# Exploring a minibinder's interface with McbG

The target is the antibiotic resistance protein McbG.

Target sequence: MEYQNEEFEAETFKDTDLTDVSFKDSRFIDCDFENCNLSNVDLDNTKFQNIRFKSCKILGLDFSKCNDFILAFGFEDSFLSLSVFSNMNLENTDFTNCQIYDCDFVNTNLTNANFENSDLKNSLFKKSNLSFTSFKNAKNYDINPNENFLKKTVFSIPEVISLLDIYDIVLG

Starting binder sequence: SDMPYPLEEIGNMSAVALDAFILKHGKSEENIEILREGVREALANGKITESEFKALMKKLEEALAAVRAAQ

Backbone model:
């Protein structure tokens, strides 16, 4: 099946191995990806307009190469690794119940984004807007509060203690 | 080593994944040698171009120099 220079509307891609395919110059509208392997997918000039990724493996994707026209997607129950979200507007974006390993959120608008129940091991947050962003029950995040904008950002105890890692303190 | 992926998987990564992987895990001479082998395998498997291969090997050279300077 060809995935370049195509338009997909109201499609559900289920149980599909999409490893190494290219979505270059394609448009996805109101689509669901369910239990798909999206490793190494090429996203050059890809339009995602109301897309849900559920139970997917997402390794080595550069979402910053997406066309940002009416860009909207979300992730749930998924494994994201070695992927880039830099310089993007991801306001109100869901990253719920995900494993998000070794991903970059540099200079990213994550206002009202939701990382609830997610494992954020080795993922970078720098120069990002985390206003009203939820990290409820999230773990393994390493967020420097002096390098990101925090306003009413939601954290859970005891994981929030990691925000103090930049200070030379002893917890007793 | 503390490498989270086996060499076979590294050798099937694209340039995007390898670039991020080098940045995150290219912090010791041991890891850098594993990554060098993985980048060579990715080229052999057709996952990266020769241009991408050269750019990634240069990044590994720079990472190695940084590790040695910190010793």
């Amino acid at each position: 099946m060809e995935y370049q220079n195509e338009e997909f509307e109201a499609e559900t891609f289920k149980d599909t191995d999409l490893t190494d395919v290219s979505f270059k110059d394609s448009r996805f509208i109101d689509c669901d990806f369910e239990n798909c392997n999206l490793s190494n997918v090429d996203l050059d000039n890809t339009k995602f307009q109301n897309i849900r990724f559920k139970s997917c493996k997402i390794l080595g994707l550069d979402f910053s190469k997406c066309n940002d026209f009416i860009l909207a997607f979300g992730f749930e129950d998924s494994f994201l690794s070695l992927s880039v979200f830099s310089n993007m507007n991801l306001e109100n974006t869901d990253f719920t119940n995900c494993q998000i390993y070794d991903c970059d959120f540099v200079n990213t608008n994550l206002t009202n984004a939701n990382f609830e129940n997610s494992d954020l091991k080795n993922s970078l947050f720098k120069k990002s807007n985390l206003s009203f962003t939820s990290f409820k029950n999230a773990k393994n995040y390493d967020i420097n509060p002096n390098e990101n904008f925090l306003k009413k950002t939601v954290f859970s105890i005891p994981e929030v203690i990691s925000l103090l890692d930049i200070y030379d303190i002893v917890l007793g | 080593s503390d490498m989270p992926y086996p060499l076979e998987e590294i050798g099937n990564m694209s340039a995007v994944a390898l670039d991020a992987f080098i940045l995150k895990h290219g912090k010791s001479e041991e890891n850098i040698e594993i990554l060098r082998e993985g980048v060579r395998e990715a080229l052999a498997n057709g996952k990266i171009t020769e241009s991408e291969f050269k750019a990634l090997m240069k990044k590994l050279e720079e990472a190695l120099a940084a590790v040695r300077a910190a010793q």

Every complex described here is modelled, and every binding outcome is a prediction from those models rather than a measurement.

## Helix 2 and its neighbours

Q: In the binder's helix 2, Ala20 rests against target Leu82. What does Ala20Phe do?

A: It is predicted to be harmful, so the starting sequence remains the working design. The mutant cannot be placed reliably on McbG, perhaps because the ring needs more room than this site offers.

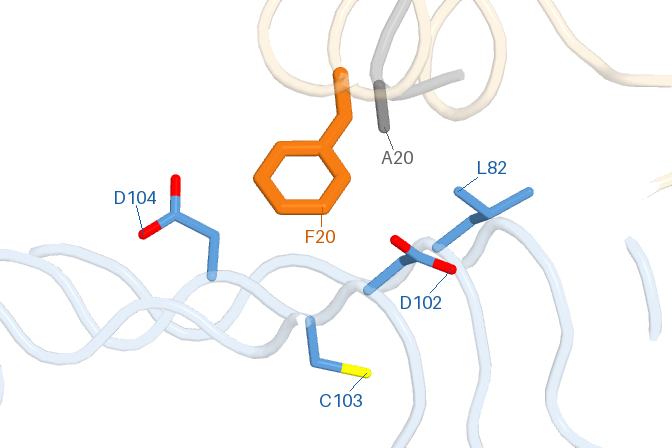
Ala20Phe near target Leu82 and Asp102, with the old side chain gray, the new one orange and target residues blue. These views use one predicted model apiece and draw its polar contacts as dashes; the text follows the consensus of the predictions, so the two can differ.

Q: Binder Ala17 also touches target Leu82. How does Ala17Ile fare?

A: Predicted binding is reduced, and alanine stays. No dependable complex emerges; branched isoleucine may hold the helix away from the target.

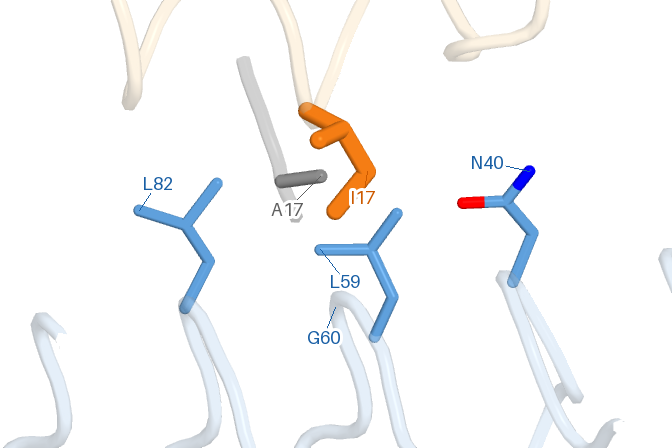
Ala17Ile beside target Leu59, Gly60 and Leu82.

Q: Binder Leu23 has no consistent target partner. What happens with Leu23Arg?

A: Predicted binding is greatly improved, and this mutant becomes the working design. Arg23 forms a salt bridge with target Asp104. Elsewhere, binder Met13 gains contact with target Leu59, while binder Tyr5 loses its hydrogen bond to target Ser81. The gain probably comes from a long, positive side chain reaching an acid that leucine cannot pair with.

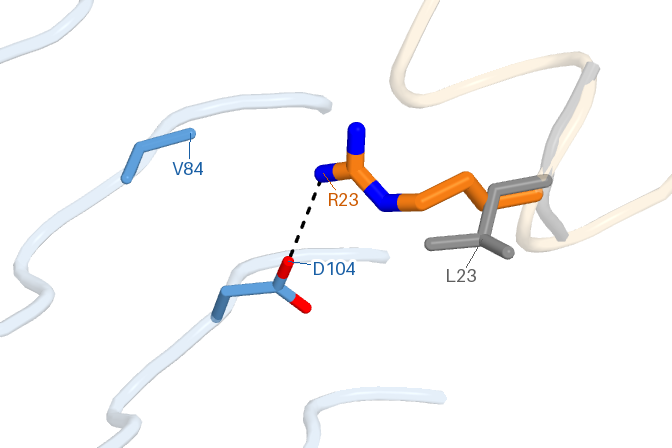
Leu23Arg with target Val84 and Asp104.

Q: Binder Asn12 makes a backbone hydrogen bond to target Asn40, Ala17 and Ala20 meet target Leu82, and Lys47 pairs with target Asp20. What about Asn12Asp + Ala17Glu + Ala20Met + Lys47Gln?

A: The combination is predicted to be very harmful and is dropped. Its position on McbG is uncertain. Crowding at the alanine sites and a more negative charge facing an acidic surface are both plausible causes.

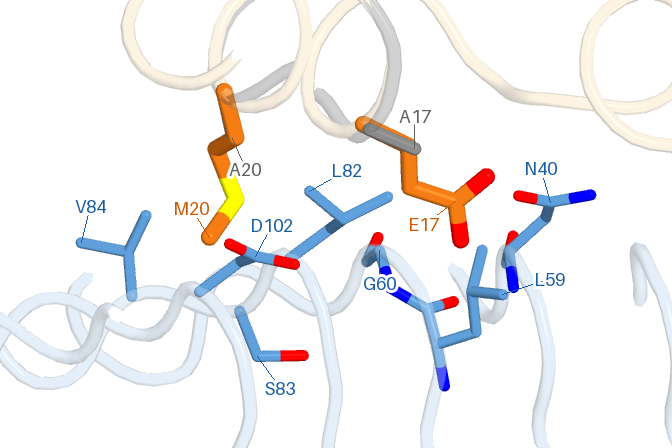
Ala17Glu + Ala20Met laid onto the earlier design's pose, near target Leu59, Leu82 and Val84.

Q: Binder Phe21 lies against target Leu82. What comes of Phe21Leu?

A: It is predicted to be very helpful and joins Arg23 in the working design. Leu21 touches the same target residue, so the contacts do not explain the gain. A smaller hydrophobic side chain may simply fit more comfortably.

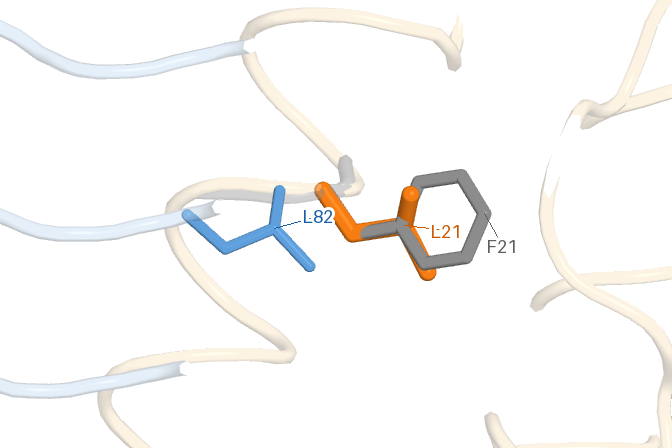
Phe21Leu next to target Leu82.

## Around the target's Asp102

Q: Binder Tyr5 touches target Leu82 and, like binder His25, hydrogen-bonds to target Asp102. Binder Glu9 and Arg23 form salt bridges with target Lys57 and Asp104, respectively. How does Tyr5Ala + Glu9Lys + Arg23Gln + His25Asn compare?

A: Predicted binding is sharply reduced, and the working design stands. No convincing arrangement is found. Removing rings, neutralizing Arg23 and setting a positive charge near target Lys57 could all contribute.

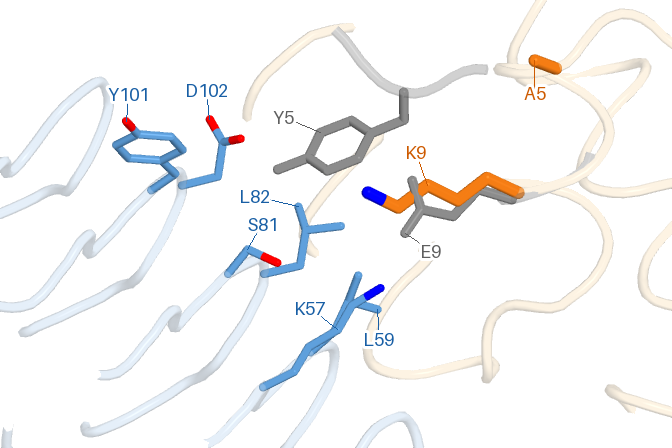
Tyr5Ala + Glu9Lys laid onto the earlier design's pose, near target Lys57, Leu82 and Asp102.

Q: Binder Lys24 touches target Asp102, pairs with Asp104 and hydrogen-bonds to the backbones of Cys103 and Asn122. What if it changes along with the binder's other Asp102 partners and its Asp20 partner, in Tyr5Trp + Lys24Gln + His25Asn + Lys47Tyr?

A: This mutant is predicted to be very harmful and is set aside. Trp5 meets target Leu59, Ser81 and Leu82 but leaves Asp102. Gln24 keeps only its contact with Asp102, Asn25 just grazes that residue, and Tyr47 has no lasting partner. Binder Glu9 also loses its salt bridge, and Ser14 its backbone bond to target Asn40. The collective loss of polar interactions is the likely cause.

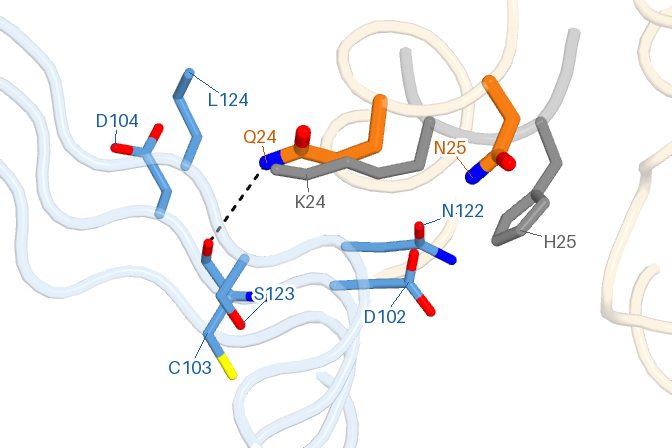
Lys24Gln + His25Asn with target Asp102, Cys103, Asp104 and Asn122.

## The target's Leu59 and Leu82 patch

Q: Met13, in a binder loop, touches target Leu59 and Leu82. What is the effect of Met13Leu?

A: Predicted binding is reduced, so methionine stays. Leu13 retains only the Leu59 contact, suggesting that it is too short to span the hydrophobic patch.

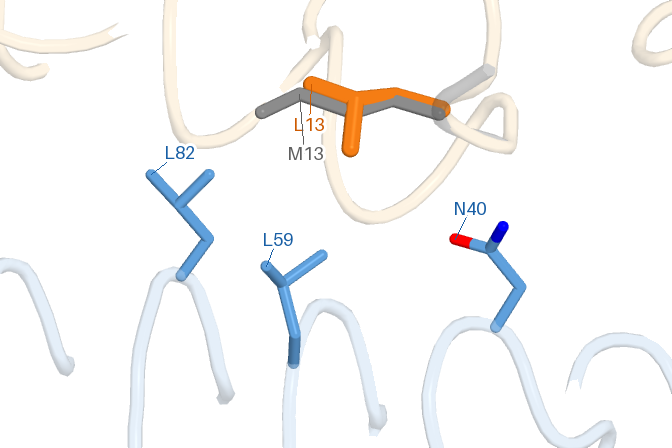
Met13Leu with target Asn40, Leu59 and Leu82.

Q: Binder Ala20 still sits against target Leu82. How does Ala20Trp fare?

A: A large reduction in predicted binding rules it out. Trp20 reaches target Leu82 and Val84, but binder Val16 loses target Gly60 and Asp62, and binder Ala17 loses Leu82. The bulky ring probably levers the helix away, consistent with the phenylalanine result.

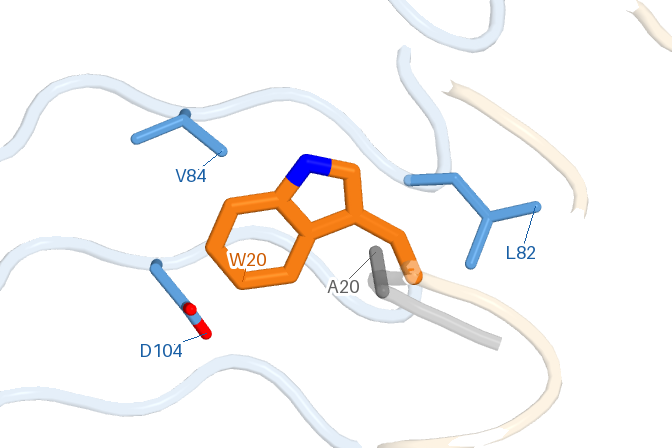
Ala20Trp beside target Leu82, Val84 and Asp104.

Q: Binder Val16 contacts target Gly60 and Asp62, while Tyr5, Ala20 and Lys24 cover the region around target Leu82 and Asp102. What does Tyr5Lys + Val16Tyr + Ala20Met + Lys24Arg do?

A: Together the mutations are predicted to be very harmful, and none is kept. The binder has no reliable placement. Added bulk along helix 2 may be responsible, though the effects cannot be separated.

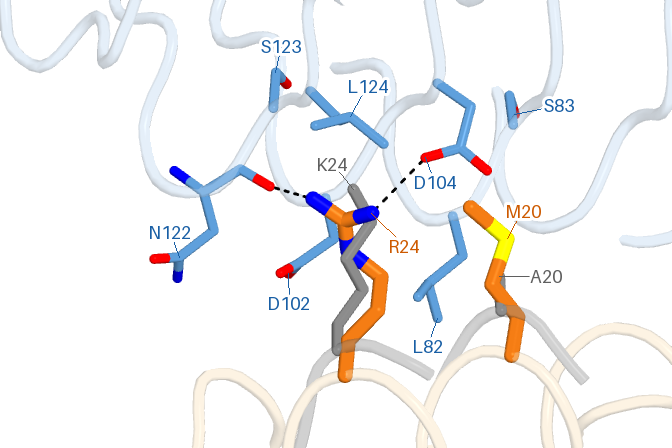
Lys24Arg + Ala20Met near target Leu82, Asp102, Asp104 and Asn122.

Q: Binder Tyr5 leans on target Leu82 and Asp102, hydrogen-bonding to the latter. What about Tyr5Ile alone?

A: Predicted binding is greatly reduced, and tyrosine is retained. Ile5 only brushes Leu82, and binder His25 no longer nestles against Asp102. Tyrosine seems to supply both reach and a well-placed hydroxyl, which isoleucine lacks.

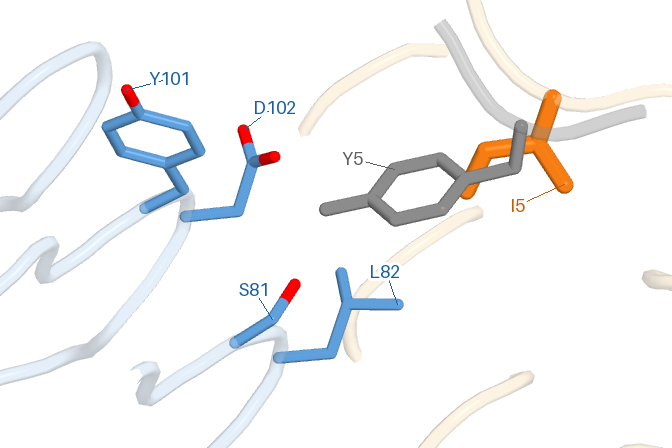
Tyr5Ile with target Ser81, Leu82, Tyr101 and Asp102.

Q: With binder Met13 spanning target Leu59 and Leu82, what follows from Met13Tyr?

A: Predicted binding is about unchanged, and the working design keeps methionine. Tyr13 touches both leucines, although binder Glu9 loses its salt bridge to target Lys57. Alongside Met13Leu, this suggests that reach matters more here than exact identity.

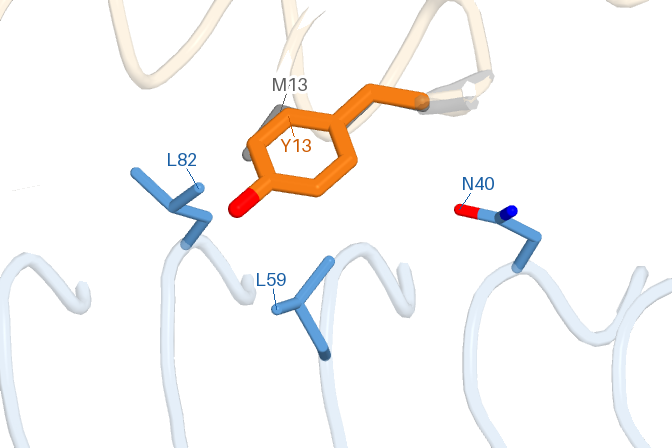
Met13Tyr with target Asn40, Leu59 and Leu82.

## From the target's Asn40 loop to Asp102

Q: Binder Asn12 and Ser14 hydrogen-bond to target Asn40, while binder Leu35 and Ser51 lack regular target contacts. How does Asn12Gln + Ser14Asn + Leu35Ile + Ser51Ala compare?

A: Predicted binding is improved, and all four mutations enter the working design. Gln12 and Asn14 preserve the backbone bonds to Asn40. Asn14 trades serine's additional bond to Asn40 for one to the backbone of target Gly60, and Ile35 and Ala51 remain without partners. The new bond may help, but no mutant isolates it.

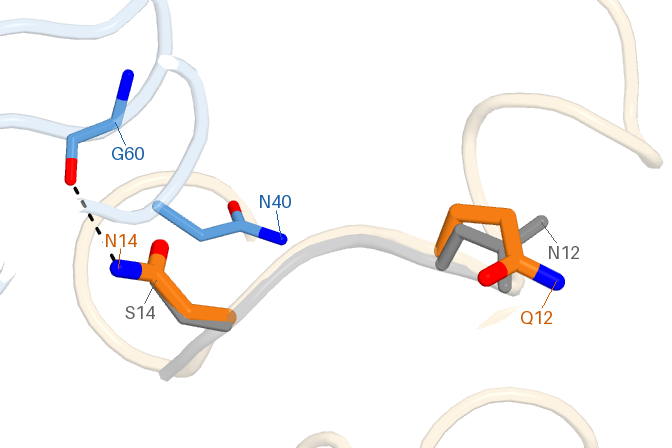
Ser14Asn + Asn12Gln beside target Asn40 and Gly60.

Q: Binder His25 touches and hydrogen-bonds to target Asp102. What does His25Tyr do?

A: It is predicted to be harmless but offers no clear gain, so histidine stays. Tyr25 makes the same contacts, probably because it too combines a ring with a hydrogen-bond donor.

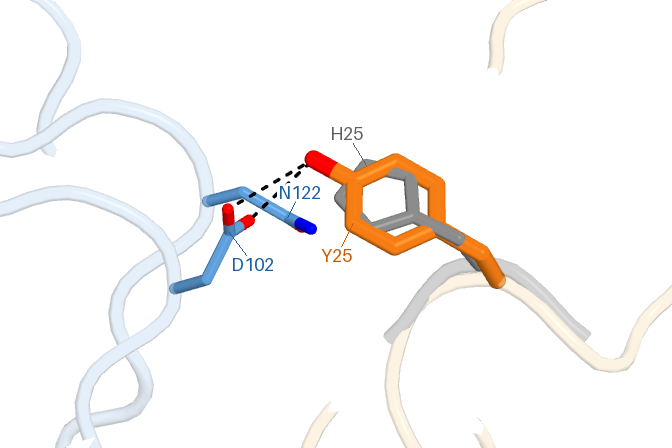
His25Tyr near target Asp102 and Asn122.

Q: Binder Gln12 and Asn14 bond to target Asn40, with Asn14 also reaching Gly60. Binder Ala20 meets target Leu82, and Lys24 engages target Asp102, Cys103, Asp104 and Asn122. What about Gln12Arg + Asn14His + Ala20Gly + Lys24Asn?

A: The set is predicted to be harmful and is not adopted. Arg12 and His14 still bond to Asn40, but the Gly60 bond disappears, Gly20 scarcely reaches Leu82, and Asn24 touches only Asp102. Binder Arg23 loses its salt bridge and Val16 its Gly60 contact, while Tyr5 and Glu9 gain contact with target Leu59. Losing the charge pairing at Asp104 may contribute.

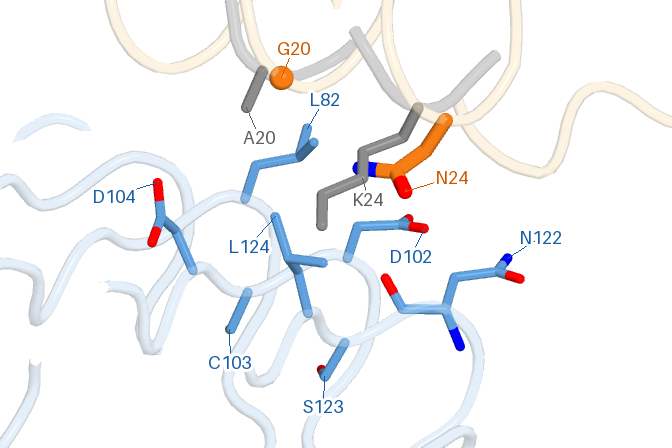
Lys24Asn + Ala20Gly with target Leu82, Asp102, Asp104 and Asn122.

Q: Binder Tyr5 and His25 bond to target Asp102, Val16 meets target Gly60 and Asp62, and Ala17 touches target Leu82. What happens with Tyr5Leu + Val16Leu + Ala17Phe + His25Leu?

A: Predicted binding is greatly reduced, leaving the working design as it is. No trustworthy complex results. The leucine side chains cannot hydrogen-bond to Asp102, and Phe17 may crowd the interface, but neither explanation is tested alone here.

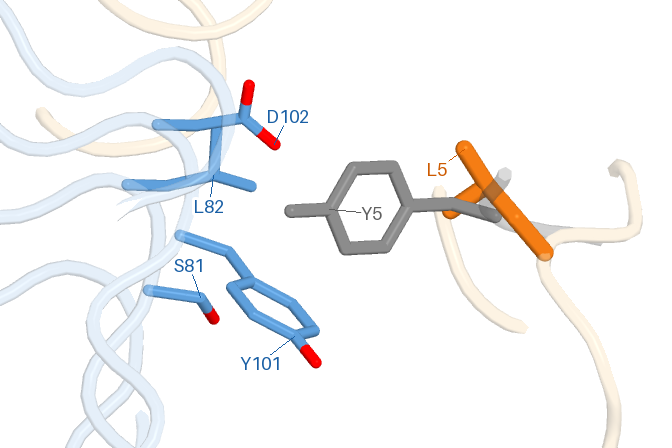
Tyr5Leu laid onto the earlier design's pose, near target Leu82 and Asp102.

## The whole interface

The best design overall carries Asn12Gln + Ser14Asn + Phe21Leu + Leu23Arg + Leu35Ile + Ser51Ala. Its interface is modelled confidently, and predicted binding is greatly improved over the start.

Final binder sequence: SDMPYPLEEIGQMNAVALDALIRKHGKSEENIEIIREGVREALANGKITEAEFKALMKKLEEALAAVRAAQ

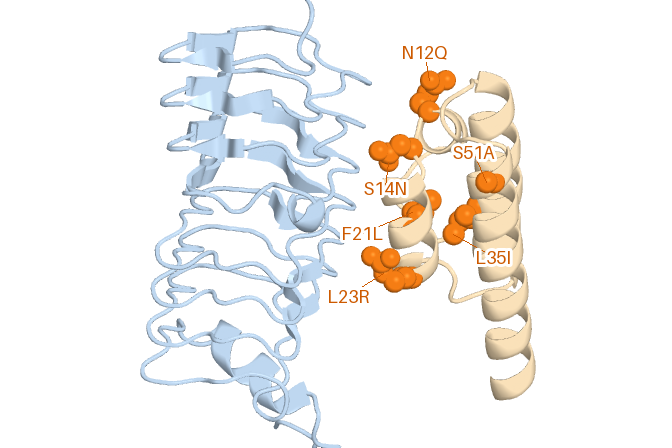
The final complex, with McbG pale blue, the binder pale orange and side chains that differ from the start as orange spheres.

Against McbG's hydrophobic patch, the predictions favor alanine at binder positions 17 and 20, leucine over phenylalanine at 21, and a long side chain such as methionine or tyrosine at 13. Near target Asp102 and Asp104, they favor positive charges and hydrogen-bond donors on the binder: Arg23, Tyr5, histidine or tyrosine at 25, and probably Lys24.

Binder Glu9 and Lys47 add salt bridges, Val16 meets target Gly60 and Asp62, and Gln12 and Asn14 hold target Asn40. Like Lys24, these are varied only in combinations, so their individual worth is less certain.

The predictions argue against enlarging the two alanines, shortening the side chains at 5 and 13, or stripping away the polar partners of the target's aspartates.